# Nanobody mutants against a 23S rRNA methyltransferase

The target was a 23S rRNA methyltransferase from Pseudomonadota.

Target sequence: MSKGYSCVGLFNPKTPENVGSVMRAAGCYGVNSVYYTGTRYDLAKQFCTDTKNVHRDIPLIGVEDLKAVLPHGCVPVAVELTDDAKPLPDYKHPPRAFYIFGPEDGSLKKEITEFCRETIYVPTQGCMNLAAAVNVILYDRMAKGENFSNHK

Starting nanobody, numbered sequentially rather than by an antibody scheme: EVQLVESGGGVVQPGGSLRLSCAASGFTFSSYAMSWVRQAPGKGPEWVSSIGSRPGYKLYADSVKGRFTISRDNSKNTLYLQMNSLRPEDTALYYCAKEQYGTEELDYSSQGTLVTVSS

Predicted complex (target, then binder):
């Protein structure tokens, strides 16, 4: 396996603030691209214009179906608390990963979770904000990989 | 303690079919992606197929696409590999593996099941 590759999928995100925070995390952790579905973000963002420098040249791409845009060789990984989800501390991240997160106010649909190779969750005492969950997953990936040792 | 027991191997002529089974215990089977890995005599391990924790995610090595079908029954803690149109190069010891989430490394905790394809 060559060097790592990661991308993020957001299922029907609602608020421009959360998407903006996701894009900042994507920049910090070297995510290759971010995809989203649904119309809520598109409608809401006309009142909270996001700029090019927030993206740090990372594509933010609206799509109709997250399954259709799975990059070559990426393992789709759902991030959601389900009965069969694996806790993040025990998780070994794929070298090429497509992390798919549900909306702020709901869950991923069954068709998405069944598309994914596995489901993981962040063990916490309460519900975690979308952007916070993205940050925790991406930091955990970095901390467990060779990329962490490269920051010395 | 994790246990994986393969069965269903045997001797078959080219063009034949076999169905392998892997009985799993000692872990929450439904939470883990599972793989089939094979090792021909004198060769290193070769990944064959993987299935997600749910049966909707399936991948196959190019050498077996269209001929092999991976499946699982989470209520029976059992993994399956349906092998059709078998060829001599499919001759190998077949193992099932509990994936460590994004790794294809074989842990060799089981005996495997031998498939021999010969005329």
């Amino acid at each position: 396996m060559s060097k790592g590759y990661s991308c993020v999928g957001l299922f029907n995100p609602k608020t421009p603030e959360n998407v903006g925070s996701v894009m900042r995390a994507a920049g910090c952790y070297g995510v290759n691209s971010v995809y989203y579905t649904g119309t809520r973000y598109d409608l809401a963002k006309q009142f909270c214009t996001d700029t090019k420098n927030v993206h740090r040249d990372i594509p933010l791409i609206g799509v109709e179906d997250l399954k259709a845009v799975l990059p070559h060789g990426c393992v789709p990984v759902a991030v959601e608390l389900t009965d069969d989800a694996k806790p993040l501390p025990d998780y070994k991240h794929p070298p090429r990963a497509f992390y798919i997160f549900g909306p702020e106010d709901g869950s991923l649909k069954k068709e998405i979770t069944e598309f994914c190779r596995e489901t993981i969750y962040v063990p916490t005492q309460g519900c975690m904000n979308l952007a916070a969950a993205v940050n925790v997953i991406l930091y955990d990936r970095m901390a467990k990989g060779e990329n962490f040792s490269n920051h010395k | 303690e994790v246990q994986l027991v393969e069965s269903g191997g045997g001797v078959v002529q080219p063009g034949g079919s076999l169905r392998l089974s892997c009985a799993a215990s000692g872990f929450t089977f439904s939470s883990y992606a599972m793989s089939w890995v094979r090792q021909a005599p004198g060769k290193g391990p070769e990944w064959v197929s993987s299935i997600g924790s749910r049966p909707g995610y399936k991948l196959y090595a190019d050498s077996v696409k269209g001929r092999f079908t991976i499946s699982r029954d989470n209520s029976k803690n059992t993994l399956y590999l349906q092998m059709n149109s078998l060829r001599p190069e499919d001759t190998a010891l077949y193992y099932c593996a509990k994936e460590q989430y994004g790794t294809e490394e074989l842990d060799y905790s089981s005996q495997g099941t031998l498939v021999t394809v010969s005329s």

All structures and binding outcomes below were predicted, not measured.

(1) Binder Ser30, which grazed target Asp84, was changed to Lys. Under this mutation, predicted binding was better, and the mutant became the baseline. Lys30 lightly contacted target Asp83 and Asp84, so its positive charge probably suited this acidic loop.

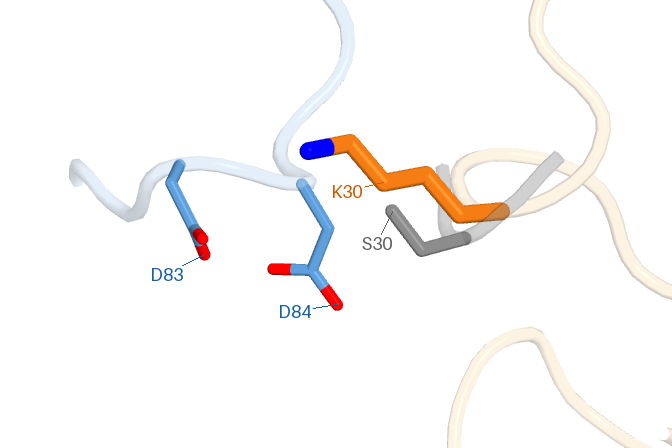
Ser30 to Lys, with the old side chain gray, the new one orange and target Asp83 and Asp84 blue. The close-ups each come from a single predicted structure, whose polar contacts are dashed; the text follows the consensus of the predictions, so the two can differ.

(2) Lys30 to Val removed that charge beside target Asp83 and Asp84. With Val, the binder was predicted to hold the target less firmly. No reliable pose emerged, but the loss was consistent with an electrostatic role for Lys30.

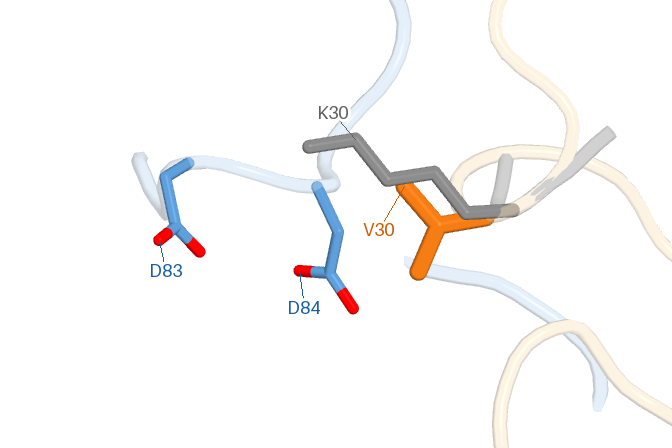
Lys30 to Val, with target Asp83 and Asp84.

(3) Ser53 to Pro altered a residue whose backbone hydrogen-bonded to that of target Arg117. Where this mutation was made, computed affinity fell sharply. The new contacts were uncertain. Proline lacks an amide hydrogen and restricts the backbone, either of which could have disrupted the pairing.

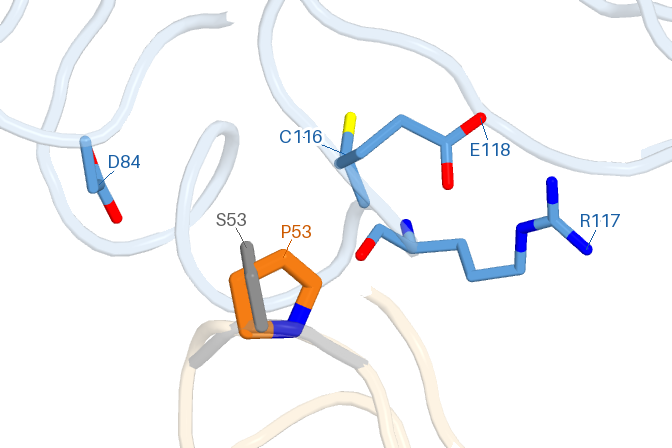
Ser53 to Pro, overlaid on the baseline pose, with target Cys116, Arg117 and Glu118.

(4) Tyr57 to Leu replaced a ring lying against target Pro76, Cys116 and Arg117. In this mutant, the modelled interaction was greatly weakened. The binder could not be placed reliably; Leu probably could not reproduce the ring's broad, flat contact.

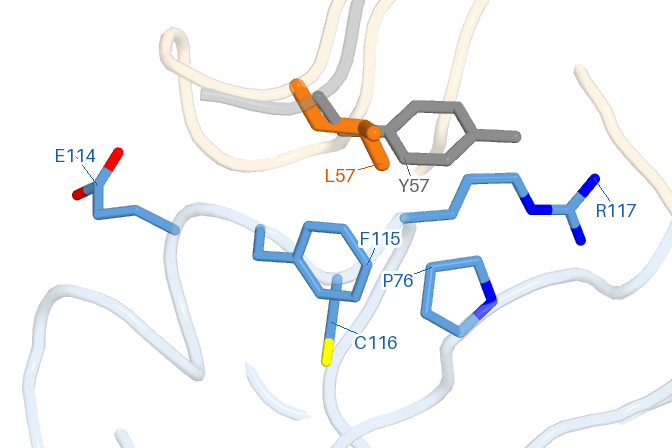
Tyr57 to Leu, overlaid on the baseline pose, with target Pro76, Cys116 and Arg117.

(5) Ser53 to Val again changed the backbone partner of target Arg117. When the binder carried Val, its expected affinity dropped steeply, and its position was unresolved. Since Val retains the amide hydrogen, the two substitutions together suggested a need for a small or polar residue.

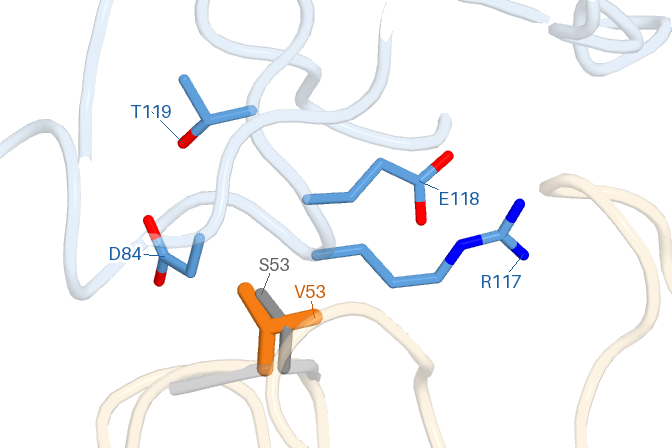
Ser53 to Val, with target Asp84, Arg117, Glu118 and Thr119.

(6) Arg54 to Met replaced a residue that formed a salt bridge with target Asp84, hydrogen-bonded to Thr113 and rested against Thr113 and Glu114. Placed in the baseline, it shifted predicted binding very unfavorably. No dependable complex resulted. Met is long but uncharged, so the polar contacts probably mattered.

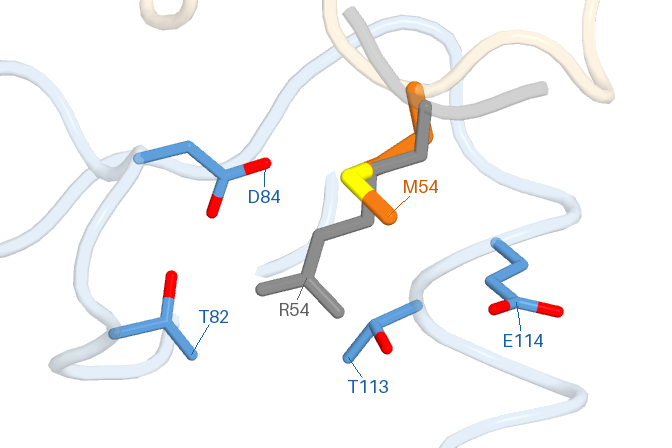
Arg54 to Met, with target Asp84, Thr113 and Glu114.

(7) Ser31 to Gly changed a residue hydrogen-bonded to the backbone of target Asp84. Under this mutation, computed binding was worse. The pose was uncertain, but loss of the Ser hydroxyl or added loop flexibility could have been responsible.

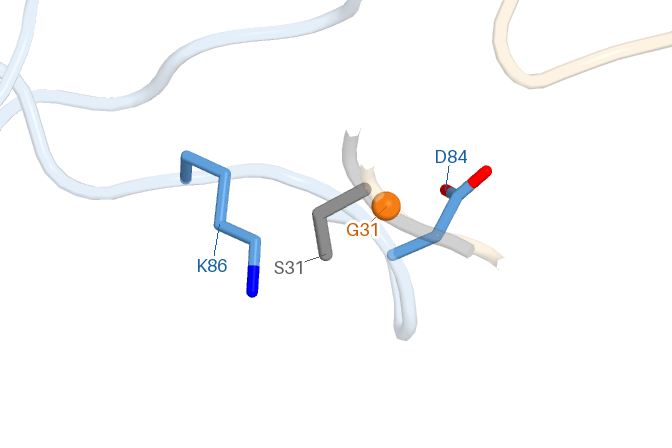
Ser31 to Gly, with target Asp84 and Lys86.

(8) Glu99 to Phe replaced the salt-bridge partner of target Lys86. With Phe, the binder was predicted to hold the target far less firmly. Its contacts could not be established, leaving both the lost charge and the bulky ring as possible causes.

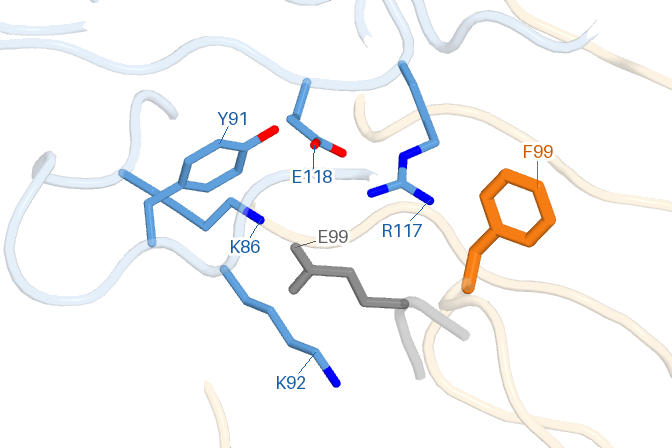
Glu99 to Phe, overlaid on the baseline pose, with target Lys86, Tyr91 and Glu118.

(9) Gly56 to Asn added a side chain where the binder's backbone hydrogen-bonded to that of target Glu114. Where Asn was introduced, modelled affinity fell a long way, and no clear pose remained. The loop may have required a conformation or close approach that favors Gly.

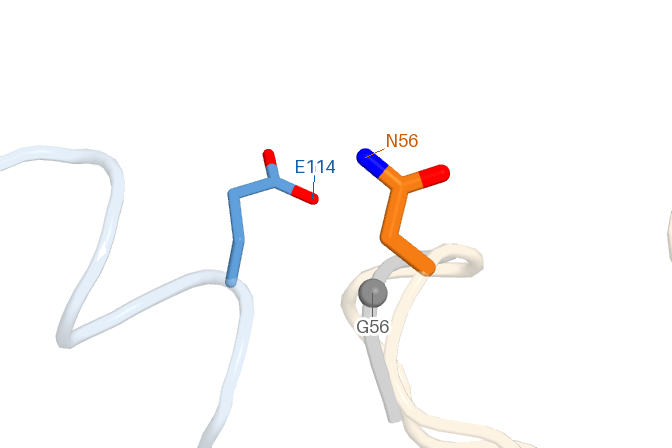
Gly56 to Asn, overlaid on the baseline pose, with target Glu114.

(10) Lys30 to Tyr exchanged the residue brushing target Asp83 and Asp84. In this mutant, the predicted interaction was weakened, and the geometry was uncertain. Ser, Val and Tyr had now all ranked below Lys, pointing to charge more than size.

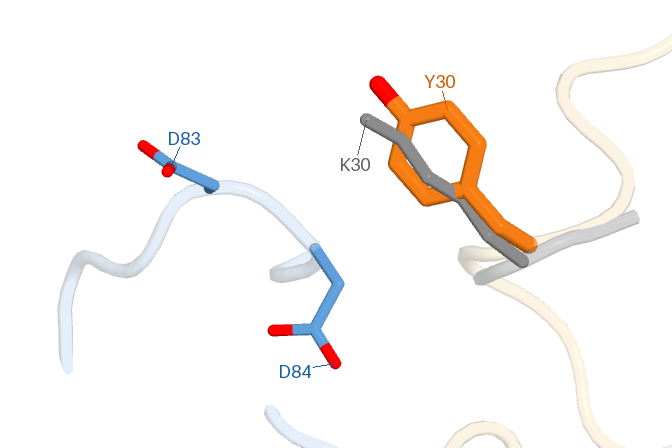
Lys30 to Tyr, with target Asp83 and Asp84.

(11) Arg54 to Thr and Glu99 to Leu replaced the salt-bridge partners of target Asp84 and Lys86, respectively. When the binder carried both, its expected affinity fell sharply. There was no trustworthy pose. Lost charge pairing was a plausible cause, but the two effects could not be separated.

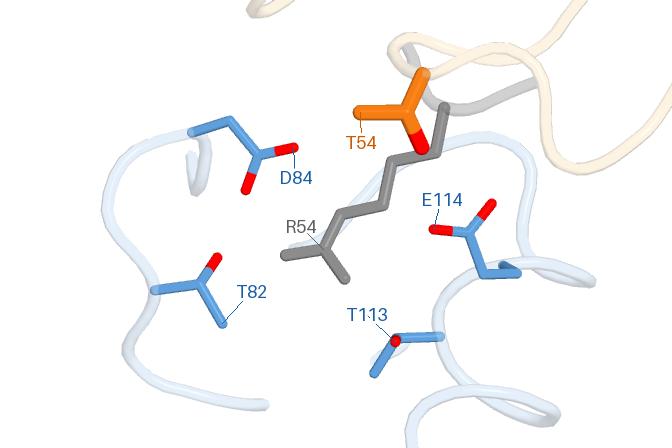
Arg54 to Thr, overlaid on the baseline pose, with target Asp84, Thr113 and Glu114.

(12) Tyr57 to Phe altered the ring against target Pro76, Cys116 and Arg117, while Gln100 to Asp changed a residue grazing target Arg117. Placed in the baseline, the pair shifted computed binding unfavorably. Phe57 kept the ring contacts, Asp100 made no lasting contact, and binder Lys30 gained a salt bridge to target Asp83 and closer contact with Asp84. These contacts did not clearly explain the decline, and either mutation could have caused it.

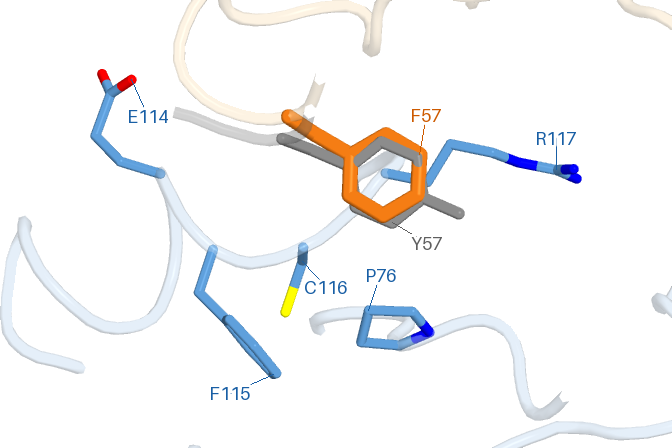
Tyr57 to Phe, with target Pro76, Cys116 and Arg117.

(13) Arg54 to Ala shortened the side chain engaging target Asp84, Thr113 and Glu114, and was combined with Tyr57 to Phe beside target Pro76, Cys116 and Arg117. Under these mutations, predicted binding was far worse, with no reliable pose. Losing Arg54 probably contributed, given mutant 6, although neither change was tested alone.

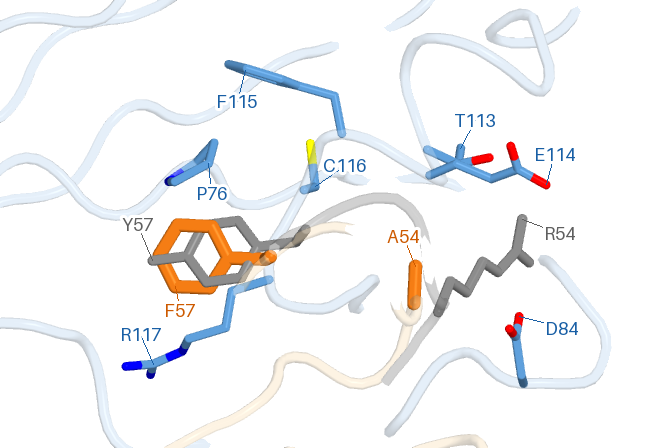
Tyr57 to Phe and Arg54 to Ala, with target Pro76, Asp84, Thr113 and Arg117.

(14) Arg54 to Gln replaced the same partner of target Asp84, and Pro55 to Tyr changed a residue in marginal contact with target Glu114. With both, the binder was expected to hold the target much less firmly. Its placement was uncertain. Gln can hydrogen-bond but cannot form a salt bridge, which may have mattered, as may the bulk of Tyr55.

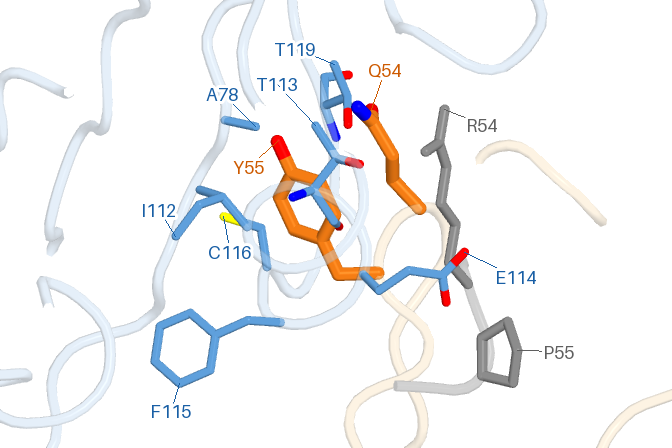
Arg54 to Gln and Pro55 to Tyr, overlaid on the baseline pose, with target Thr113, Glu114 and Phe115.

(15) Pro55 to Gly, made alone, removed the ring that skimmed target Glu114. Where this mutation was made, predicted affinity climbed greatly, and the mutant became the baseline, retaining Lys30. Gly55 had no persistent target contact. Binder Lys30 gained a salt bridge to target Asp83 and settled against Asp84, while binder Glu99 lost its bridge to target Lys86. Because mutant 12 showed the same Lys30 contacts, they seemed an incomplete explanation. Gly may have let the loop seat its neighboring residues with less strain.

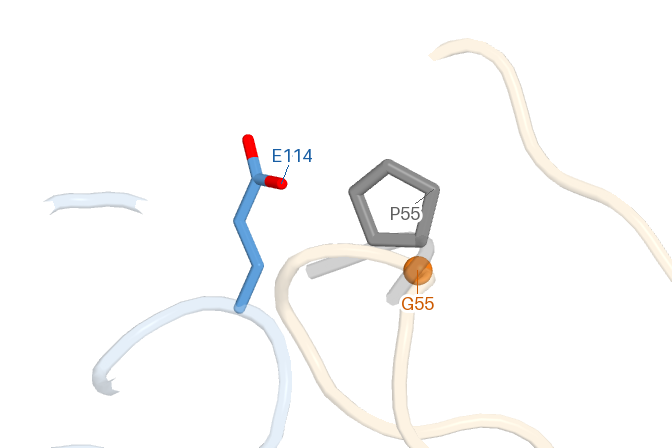
Pro55 to Gly, with target Glu114.

(16) Tyr57 to Asp replaced a residue that lay against target Pro76, Cys116 and Arg117 and shared a backbone hydrogen bond with target Glu114. In this mutant, the modelled interaction was greatly weakened. Asp57 still touched target Pro76 and Arg117 and formed a salt bridge with the latter, but lost the Cys116 contact and the backbone bond. Binder Tyr101 also lost contact with target Arg117. The new charge pair apparently could not replace aromatic packing.

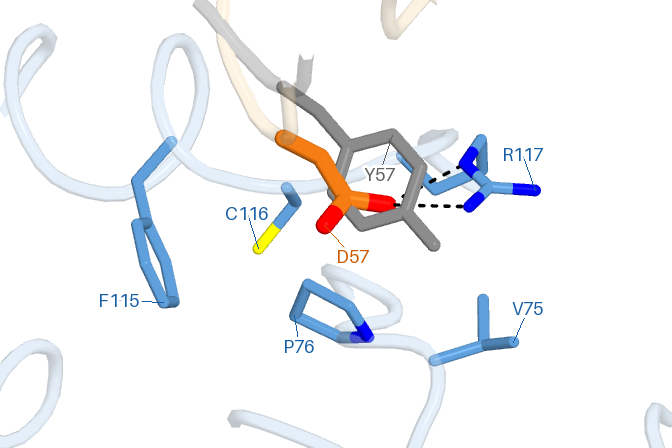
Tyr57 to Asp, with target Pro76, Cys116 and Arg117.

(17) Ala33 to Ile enlarged a side chain touching target Arg117, and Glu104 to Asp shortened one with no stable target contact. When the binder carried both, its predicted affinity rose, and both were kept. Ile33 remained against target Arg117, while Asp104 met target Lys92 in a salt bridge. Binder Ser31 and Tyr101 gained contact with target Lys86, and binder Glu99 lay near the like-charged target Glu118. Tyr101 left target Pro94 and Arg117, and binder Ser53 lost a hydrogen bond to the Arg117 backbone, although their backbone pairing remained. The new bridge or fuller packing by Ile could have helped, but neither mutation was isolated.

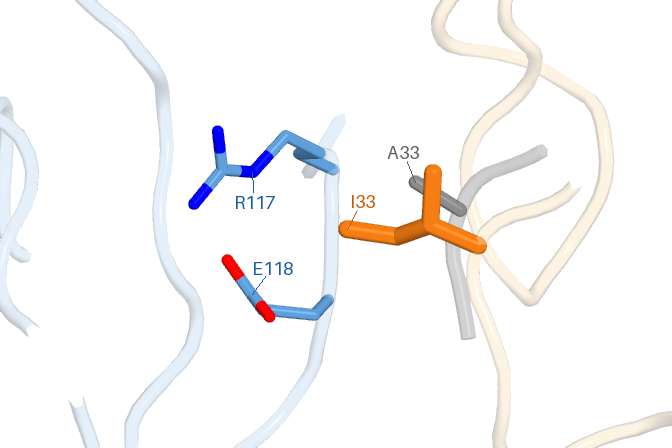
Ala33 to Ile, with target Arg117 and Glu118.

Mutant 17 was the best design overall, with predicted binding far better than that of the starting nanobody. It carried Ser30 to Lys, Ala33 to Ile, Pro55 to Gly and Glu104 to Asp.

Final sequence: EVQLVESGGGVVQPGGSLRLSCAASGFTFKSYIMSWVRQAPGKGPEWVSSIGSRGGYKLYADSVKGRFTISRDNSKNTLYLQMNSLRPEDTALYYCAKEQYGTDELDYSSQGTLVTVSS

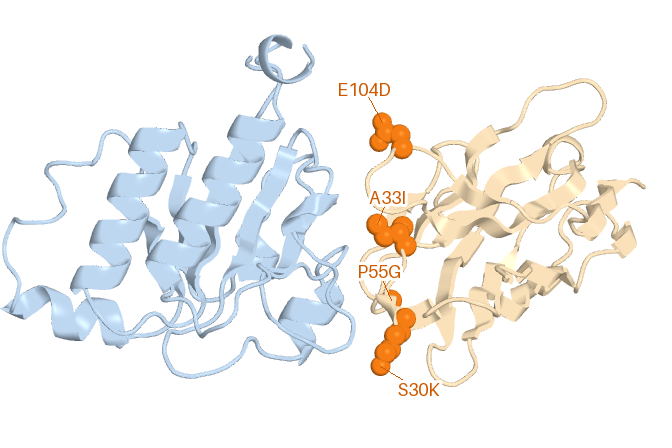
The final complex, with the target pale blue, the binder pale orange and side chains differing from the start as orange spheres.

The predictions favored a binder that matched the charges on the target's loops. Binder Lys30 and Arg54 paired with target Asp83 and Asp84, supported by hydrogen bonds from Ser31 to the target Asp84 backbone and from Arg54 to target Thr82 and Thr113. In the final model, binder Glu99 again paired with target Lys86, and Asp104 with target Lys92. Binder Tyr57 supplied an aromatic surface against target Pro76, Cys116 and Arg117, while binder Tyr32 and Tyr101, neither of which was varied, lay against target Lys86. Small residues were preferred at binder positions 53 and 56, where the two backbones paired, as was a flexible Gly at 55. Ile33 and Asp104 were supported only as a pair.

The predictions disfavored neutral replacements for binder Lys30 or Arg54, bulky hydrophobic residues at 99, Gly at 31, Pro or Val at 53, Asn at 56 and loss of the ring at 57, even in exchange for a salt bridge.